Substitutions in a helical minibinder against Speckle-type POZ protein

Target, Speckle-type POZ protein from Orchesella cincta (possibly a single domain): MIENETNTLVISDFDDVVVKGMLEYLYTGTTYCMAERAPELLQIAEKYNLEGLKENCEYAMAESLSHENAGMFLVLAHTHNAPHLKQRTVGFINW

Starting binder, 85 residues: SARLRRAVRSQIVLVEVMIDILIEDFGEDAKTNPRARRVMEREVLAQPDKLRRIERIKDPREKLRRLRRLERDILQLFVKMERLQ

In silico complex, binder last:
């Protein structure tokens, strides 16, 4: 570690579950909290440029699309540059 | 109830941000695309006033119902503007 990256990996902006979920993904390729915390995992994945995790979060969120969450998912996709989620959300609305 | 009041506040913020994104994402295209400009002027730019009118509703259950309807209408505007690009 060249910088404060050890302290940065334990981020005060994200709770411990999300940080551990990111670390679990890095070591195993999966994370147990995906179904419940995908919106937060999307954000930490973008912050650390983890494209694979970000895409996994996008797909998990797209599978859970509903009339109740489509607006929030559109905002998250725009804010965090998640083009797969944006495309799926617009497609869901068109139905 | 406190839960209902929180839901209303959260929904207002969500709708406000959605309107801002809609204007931001499609504002530049509307300057050079006559079909997009018409929808921007006639429909998109009316959304802030619709939100302000809903905010004046006193019954929080009715306010929340109207906010959720407005959210869906704004999503349809996103689709419409995407198609015009």
């Amino acid at each position: 570690m060249i910088e404060n990256e050890t302290n940065t990996l334990v981020i005060s902006d994200f709770d411990d579950v999300v940080v551990k979920g990111m670390l679990e993904y890095l070591y195993t390729g999966t994370t147990y909290c995906m179904a419940e915390r995908a919106p937060e995992l999307l954000q930490i994945a973008e912050k650390y440029n983890l494209e694979g995790l970000k895409e996994n979060c996008e797909y998990a969120m797209a599978e859970s699309l509903s009339h109740e969450n489509a607006g929030m998912f559109l905002v998250l996709a725009h804010t965090h540059n998640a083009p797969h989620l944006k495309q799926r959300t617009v497609g869901f609305i068109n139905w | 109830s406190a839960r209902l009041r929180r839901a209303v506040r959260s929904q207002i913020v969500l709708v406000e941000v959605m309107i801002d994104i809609l204007i931001e994402d499609f504002g530049e295209d509307a300057k050079t695309n006559p079909r997009a400009r018409r929808v921007m002027e006639r429909e998109v730019l009316a959304q802030p006033d619709k939100l302000r009118r809903i905010e004046r509703i006193k019954d929080p259950r009715e306010k929340l119902r109207r906010l959720r309807r407005l959210e869906r209408d704004i999503l349809q505007l996103f689709v419409k503007m995407e198609r015009l690009q």

The site is a mostly helical surface of the target, where Gly71, Leu74, Val75 and Ile93 form a nonpolar patch accompanied by the polar His78, Lys86 and Asn94. The binder meets it with helix 1 (Val17, Met18, Ile21, Asp25) and helix 3 (Leu75, Gln76, Phe78, Val79, Arg83). Every structure and effect here comes from computer prediction, and none has been measured.

The first variant is L75V+R83Q. Binder Leu75 rests against target Gly71 and Ile93, while Arg83 hydrogen bonds to target Asn94. Predicted binding is reduced, and the model cannot place the binder reliably. Both replacements are shorter, so either might fall short of its partner.

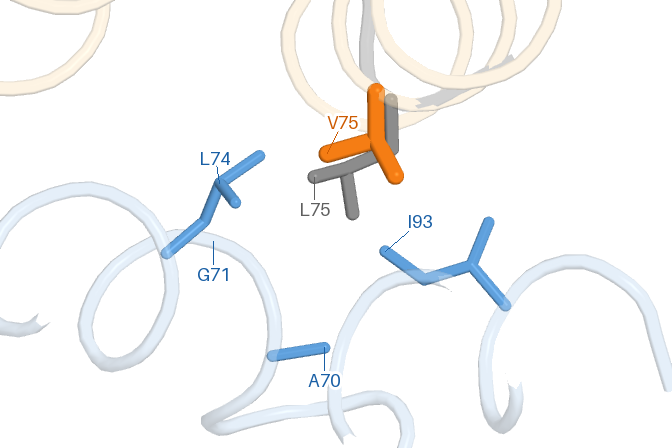
L75V near target Ala70, Gly71, Leu74 and Ile93, with the old side chain gray, the new one orange and target residues blue. Only one of the repeated predictions is pictured each time, with dashes for its possible hydrogen bonds; the description keeps to bonds found in a majority of the models.

L14A+M18Y changes binder Leu14, which grazes target Gly71, Met72 and Val75, and Met18, which lies against Gly71. It scores far below the start, with no dependable bound structure. Glycine lets a neighbor approach the backbone closely, and a rigid ring may fit there less well than flexible methionine, though trimming Leu14 could also contribute.

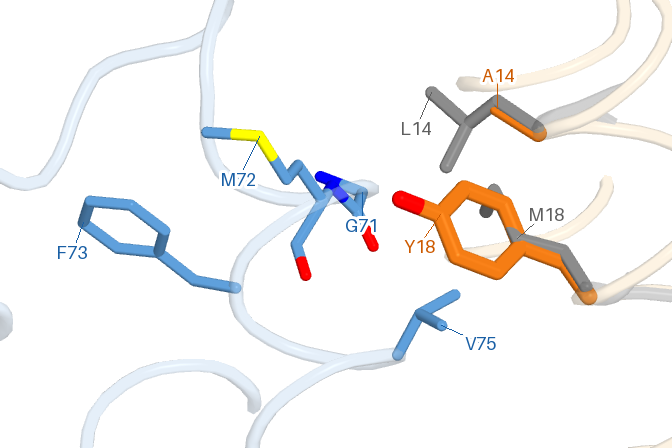
L14A+M18Y laid onto the earlier pose, near target Gly71, Met72 and Val75.

In M81E+E82D, binder Met81 has no lasting target contact and Glu82 only brushes target Lys86. Predicted binding is improved, and this becomes the running best. Glu81 still has no steady partner, but Asp82 sits against target Val90. The shorter acid may fit this edge more neatly, although the two effects cannot be separated.

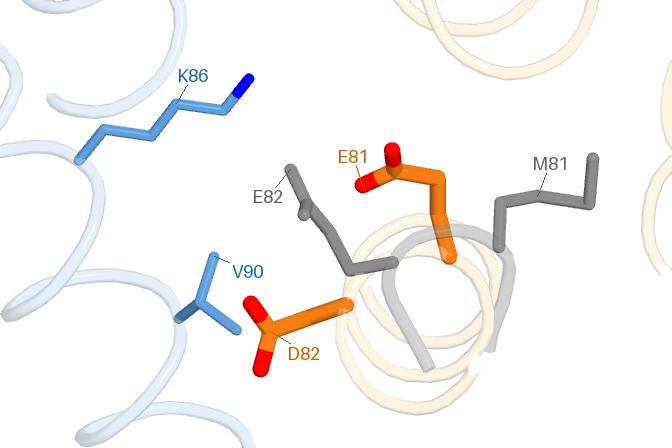
M81E+E82D with target Lys86 and Val90.

M18F+D25L replaces the binder methionine over target Gly71 and the aspartate that forms a salt bridge with target Lys86. The pair is predicted to be strongly deleterious, and the binding mode becomes uncertain. Leucine cannot pair with a charge, and phenylalanine may crowd the glycine.

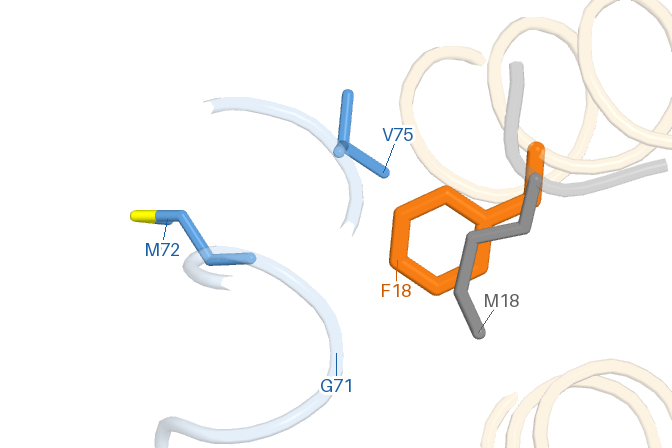
M18F near target Gly71, Met72 and Val75.

With I21R+D25E, the residues changed are binder Ile21, nestled against target Val75 and His78, and Asp25, the partner of target Lys86. Predicted binding is much weaker, with no trustworthy placement. Glutamate keeps the negative charge, so the likelier culprit is arginine, which brings a charge into a nonpolar contact.

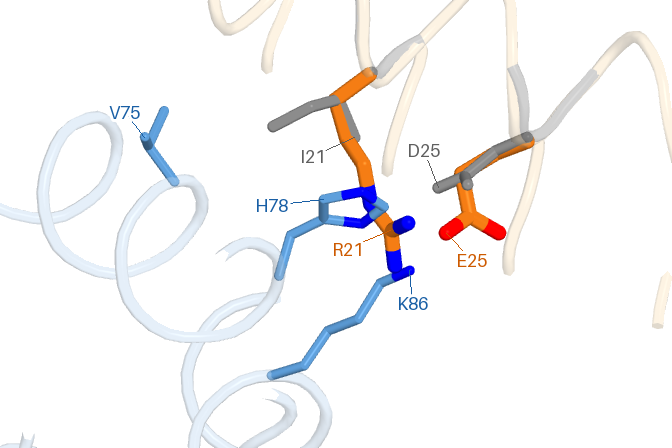
I21R+D25E laid onto the earlier pose, near target Val75, His78 and Lys86.

E24Y+L75W alters binder Glu24, in faint contact with target His78, and Leu75, which in the running best touches target Ala70 and Ile93. It scores far below that design and yields no reliable complex. Tryptophan may be too bulky for the space leucine fills, but the tyrosine's share is unknown.

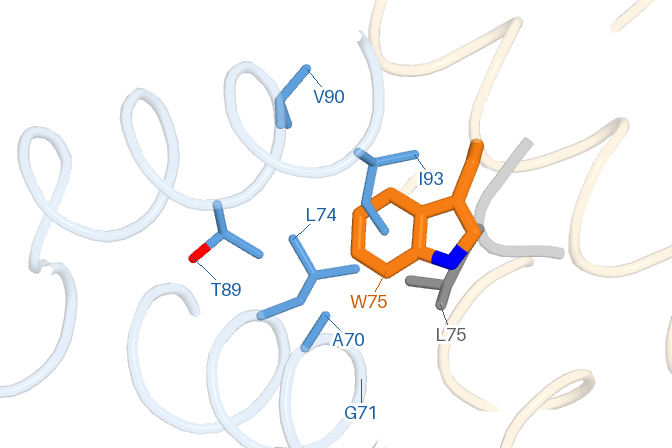
L75W among target Ala70, Gly71, Leu74 and Ile93.

L14V shortens the binder leucine that now leans on target Val75. This single substitution is predicted to be very harmful. Val14 contacts target Met72 instead, which suggests that leucine's reach matters. Valine also favors helices less than leucine does.

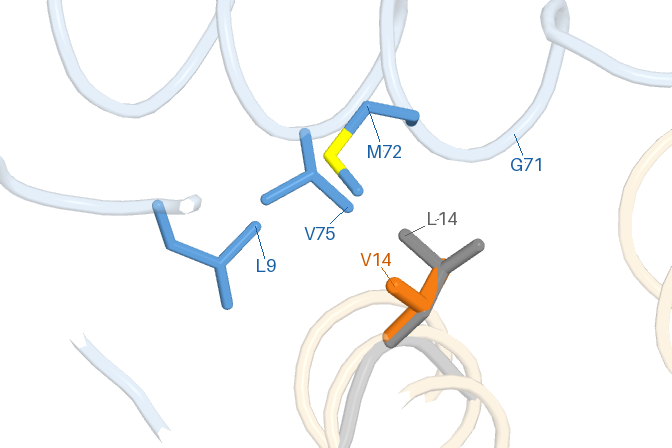
L14V with the old binder laid onto the new pose, near target Gly71, Met72 and Val75.

I21H+D82I swaps out binder Ile21, against target Val75 and His78, and Asp82, against target Val90. Predicted binding is sharply reduced, and the docking is uncertain. A polar ring is probably a poor match for Val75, though losing the acid at 82 may matter too.

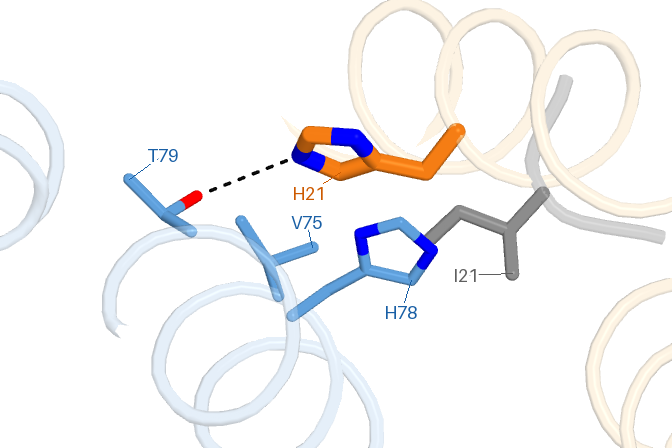
I21H near target Val75, His78 and Thr79.

M18H changes only the binder residue covering target Gly71. It scores far below the running best, and no convincing complex emerges. Tyrosine, phenylalanine and histidine here have all accompanied large losses, and this isolated case supports the inference that a ring fits poorly against the glycine.

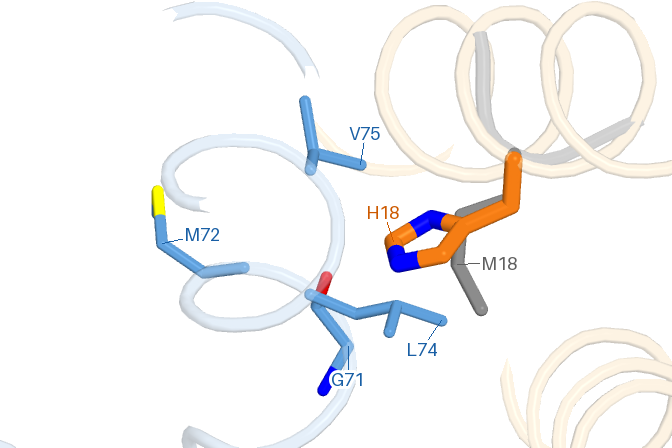
M18H laid onto the earlier pose, near target Gly71, Met72, Leu74 and Val75.

D25E lengthens the binder acid paired with target Lys86 by one methylene. Predicted binding is stronger, and the substitution is carried forward. Glu25 keeps the salt bridge and adds a hydrogen bond to target His78, while binder Leu75 regains its contact with target Gly71. The extra reach probably lets one carboxylate serve both polar partners. This also points to arginine as the problem in I21R+D25E.

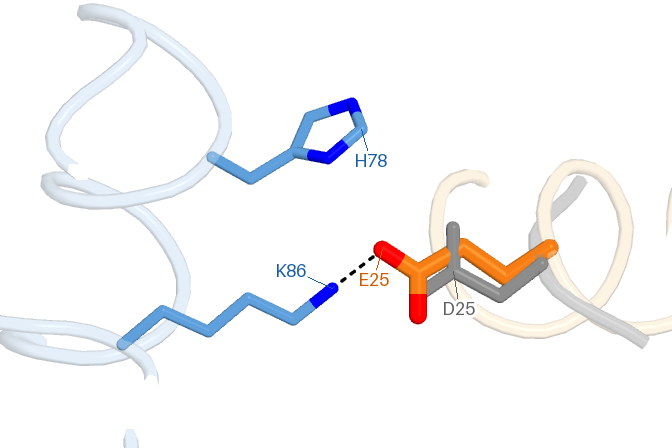
D25E with target His78 and Lys86.

Q11N shortens binder Gln11, which has no persistent contact with the target. It is predicted to be harmful. Asn11 makes no steady contact either, but binder Leu14 loses its packing against target Val75. The effect may be indirect, since asparagine is a poorer helix former and could unsettle this stretch of helix 1.

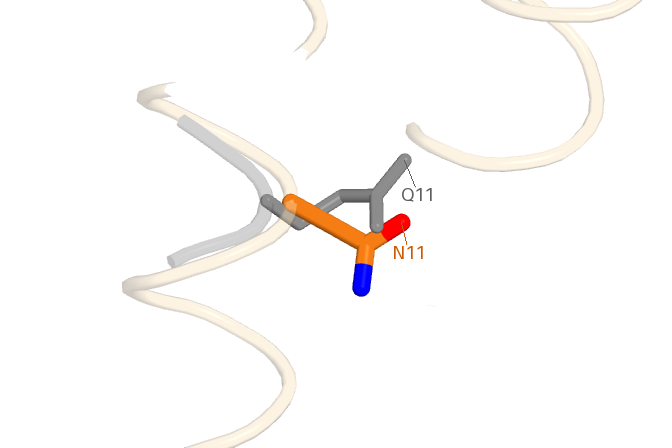
Q11N, with no target residue close enough to be drawn.

E71F+L75R involves binder Glu71, which skims target Gly71, and binder Leu75, which lies against target Gly71 and Ile93. The variant scores far below the running best. The binder adopts a different pose, with Phe71 against target Trp95 and Arg75 lacking a steady partner. Arginine likely suits the nonpolar patch poorly, and the phenylalanine may encourage the move.

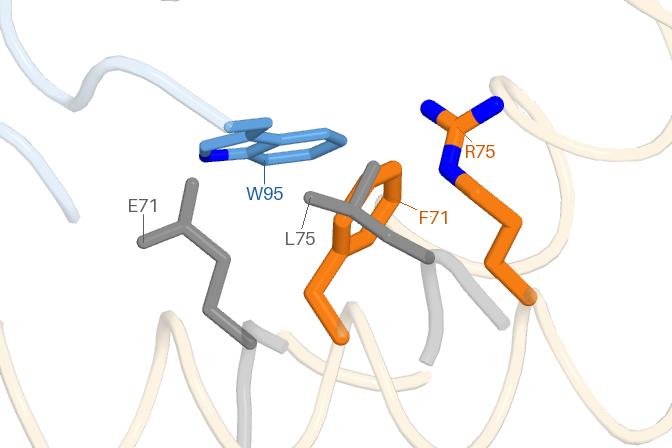
E71F+L75R with the old binder laid onto the new pose, near target Trp95.

I21Q+E25R replaces binder Ile21, on target Val75 and His78, and Glu25, which bonds to His78 and Lys86. Predicted binding is far weaker, with no well-defined complex. Glutamine makes a greasy contact polar and arginine puts a positive charge beside a lysine, so either could be responsible.

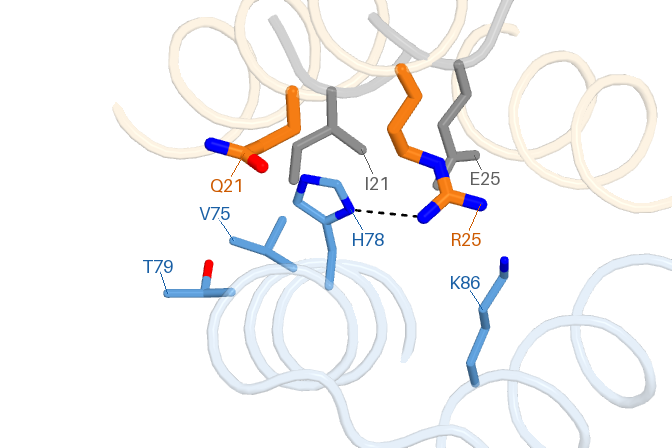
I21Q+E25R near target Val75, His78 and Lys86.

Q76H changes binder Gln76, which hydrogen bonds to the backbone of target Ile93 in the starting design but only grazes that residue in the running best. The substitution is predicted to be deleterious. His76 touches Ile93 just as lightly, so the contacts do not explain the loss.

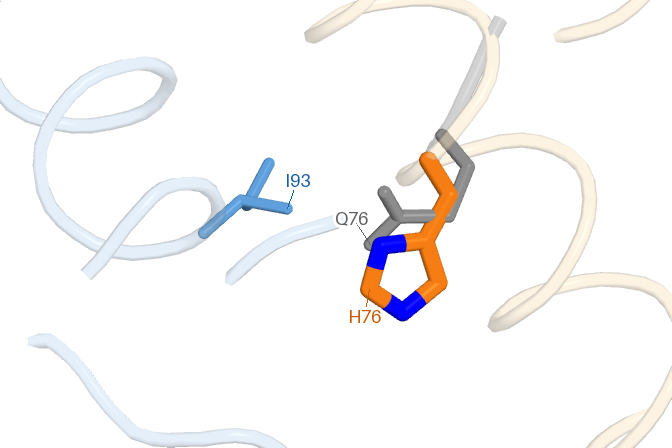
Q76H beside target Ile93.

In M18Y+I21V, the outgoing binder residues are Met18, over target Gly71, and Ile21, against target Val75 and His78. Predicted binding is greatly reduced, and the binder's position is unresolved. A ring at 18 is again a plausible cause, so this says little about valine at 21 by itself.

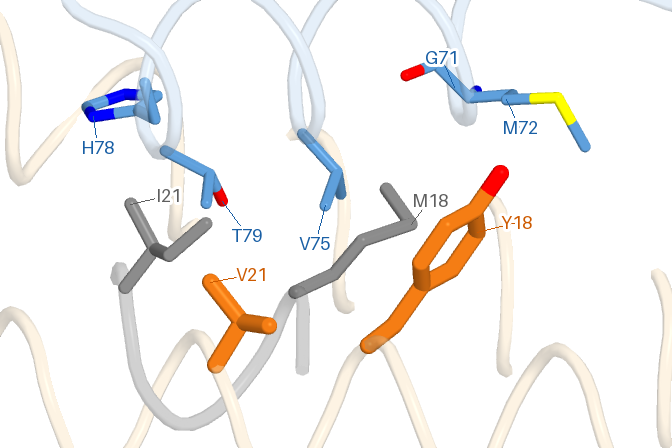
M18Y+I21V near target Gly71, Val75 and His78.

I23E+E25D changes binder Ile23, which has no regular target contact, and Glu25, which engages target His78 and Lys86. It scores far below the running best. Asp25 retains the salt bridge but loses the His78 hydrogen bond, consistent with the earlier preference for the longer acid. Glu23 finds no steady partner and might add to the loss by disturbing the binder's own packing.

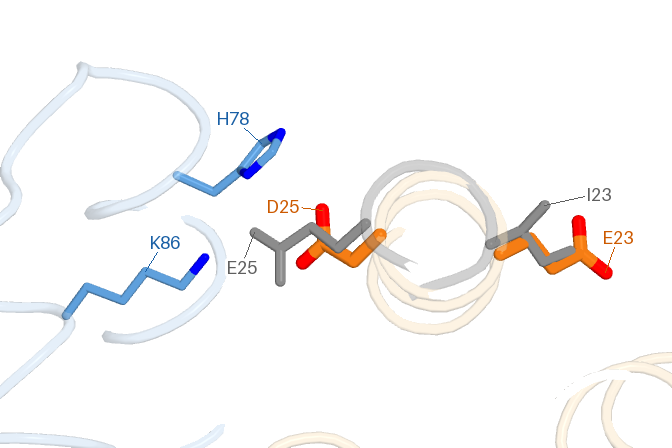
I23E+E25D with target His78 and Lys86.

V17Q+V79A replaces binder Val17, against target Val75, and Val79, against target Ile93 and Asn94. The pair is predicted to be beneficial and becomes the running best. Gln17 still contacts Val75, while Ala79 keeps Ile93 and gives up Asn94. Both new residues favor helices more than valine does, and alanine may let helix 3 settle closer, but neither substitution is tested alone.

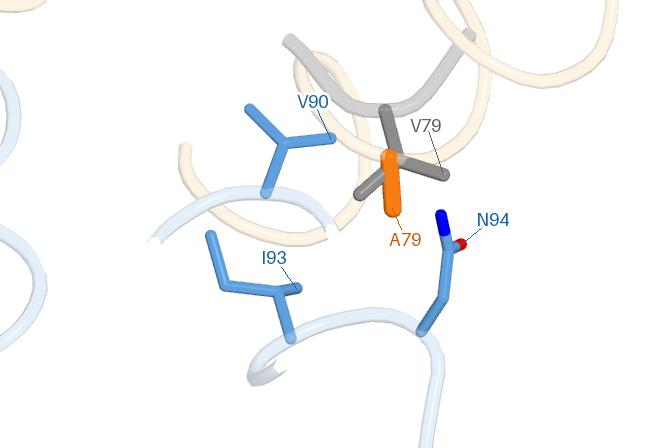
V79A near target Val90, Ile93 and Asn94.

That design is the overall best. It carries V17Q+D25E+V79A+M81E+E82D, scores far above the start and has a confidently predicted interface.

Final binder: SARLRRAVRSQIVLVEQMIDILIEEFGEDAKTNPRARRVMEREVLAQPDKLRRIERIKDPREKLRRLRRLERDILQLFAKEDRLQ

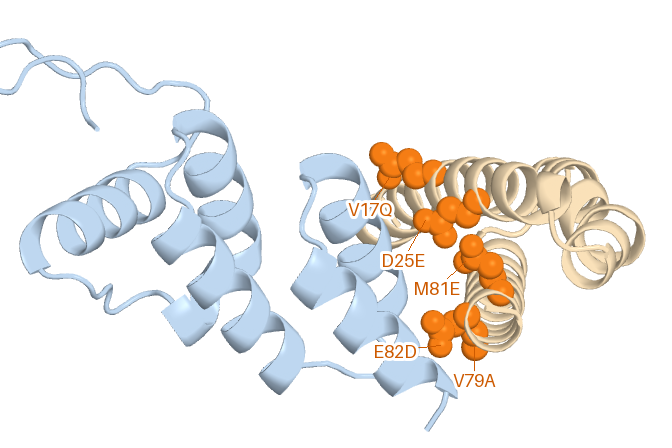
The final complex, with the target pale blue, the binder pale orange and side chains that differ from the start as orange spheres.

For this target, the predictions favor medium-sized, nonaromatic hydrophobic side chains at the heart of the interface. On binder helix 1, that means Leu14 across target Gly71, Met72 and Val75, flexible Met18 over Gly71, and Ile21 against Leu74, Val75 and His78. On helix 3, binder Leu75 covers target Ala70, Gly71 and Ile93. Binder Phe78 rests on target Leu74, though it is never varied.

Around that core, the predictions favor an acid at binder position 25 facing target Lys86, preferably glutamate, even though its His78 hydrogen bond is absent from the final model. Binder Asp82 touches target Val90 and joins Arg83 in hydrogen bonding to target Asn94. Glutamine at 17 and alanine at 79 are favored as a pair, and the glutamines at 11 and 76 are worth keeping despite having little or no direct contact.

The clearest things to avoid in the binder are a ring at 18 and valine at 14. On evidence from paired substitutions, the predictions also disfavor polar or charged residues at 21, loss of the negative charge at 25, and a smaller, much bulkier or charged residue at 75.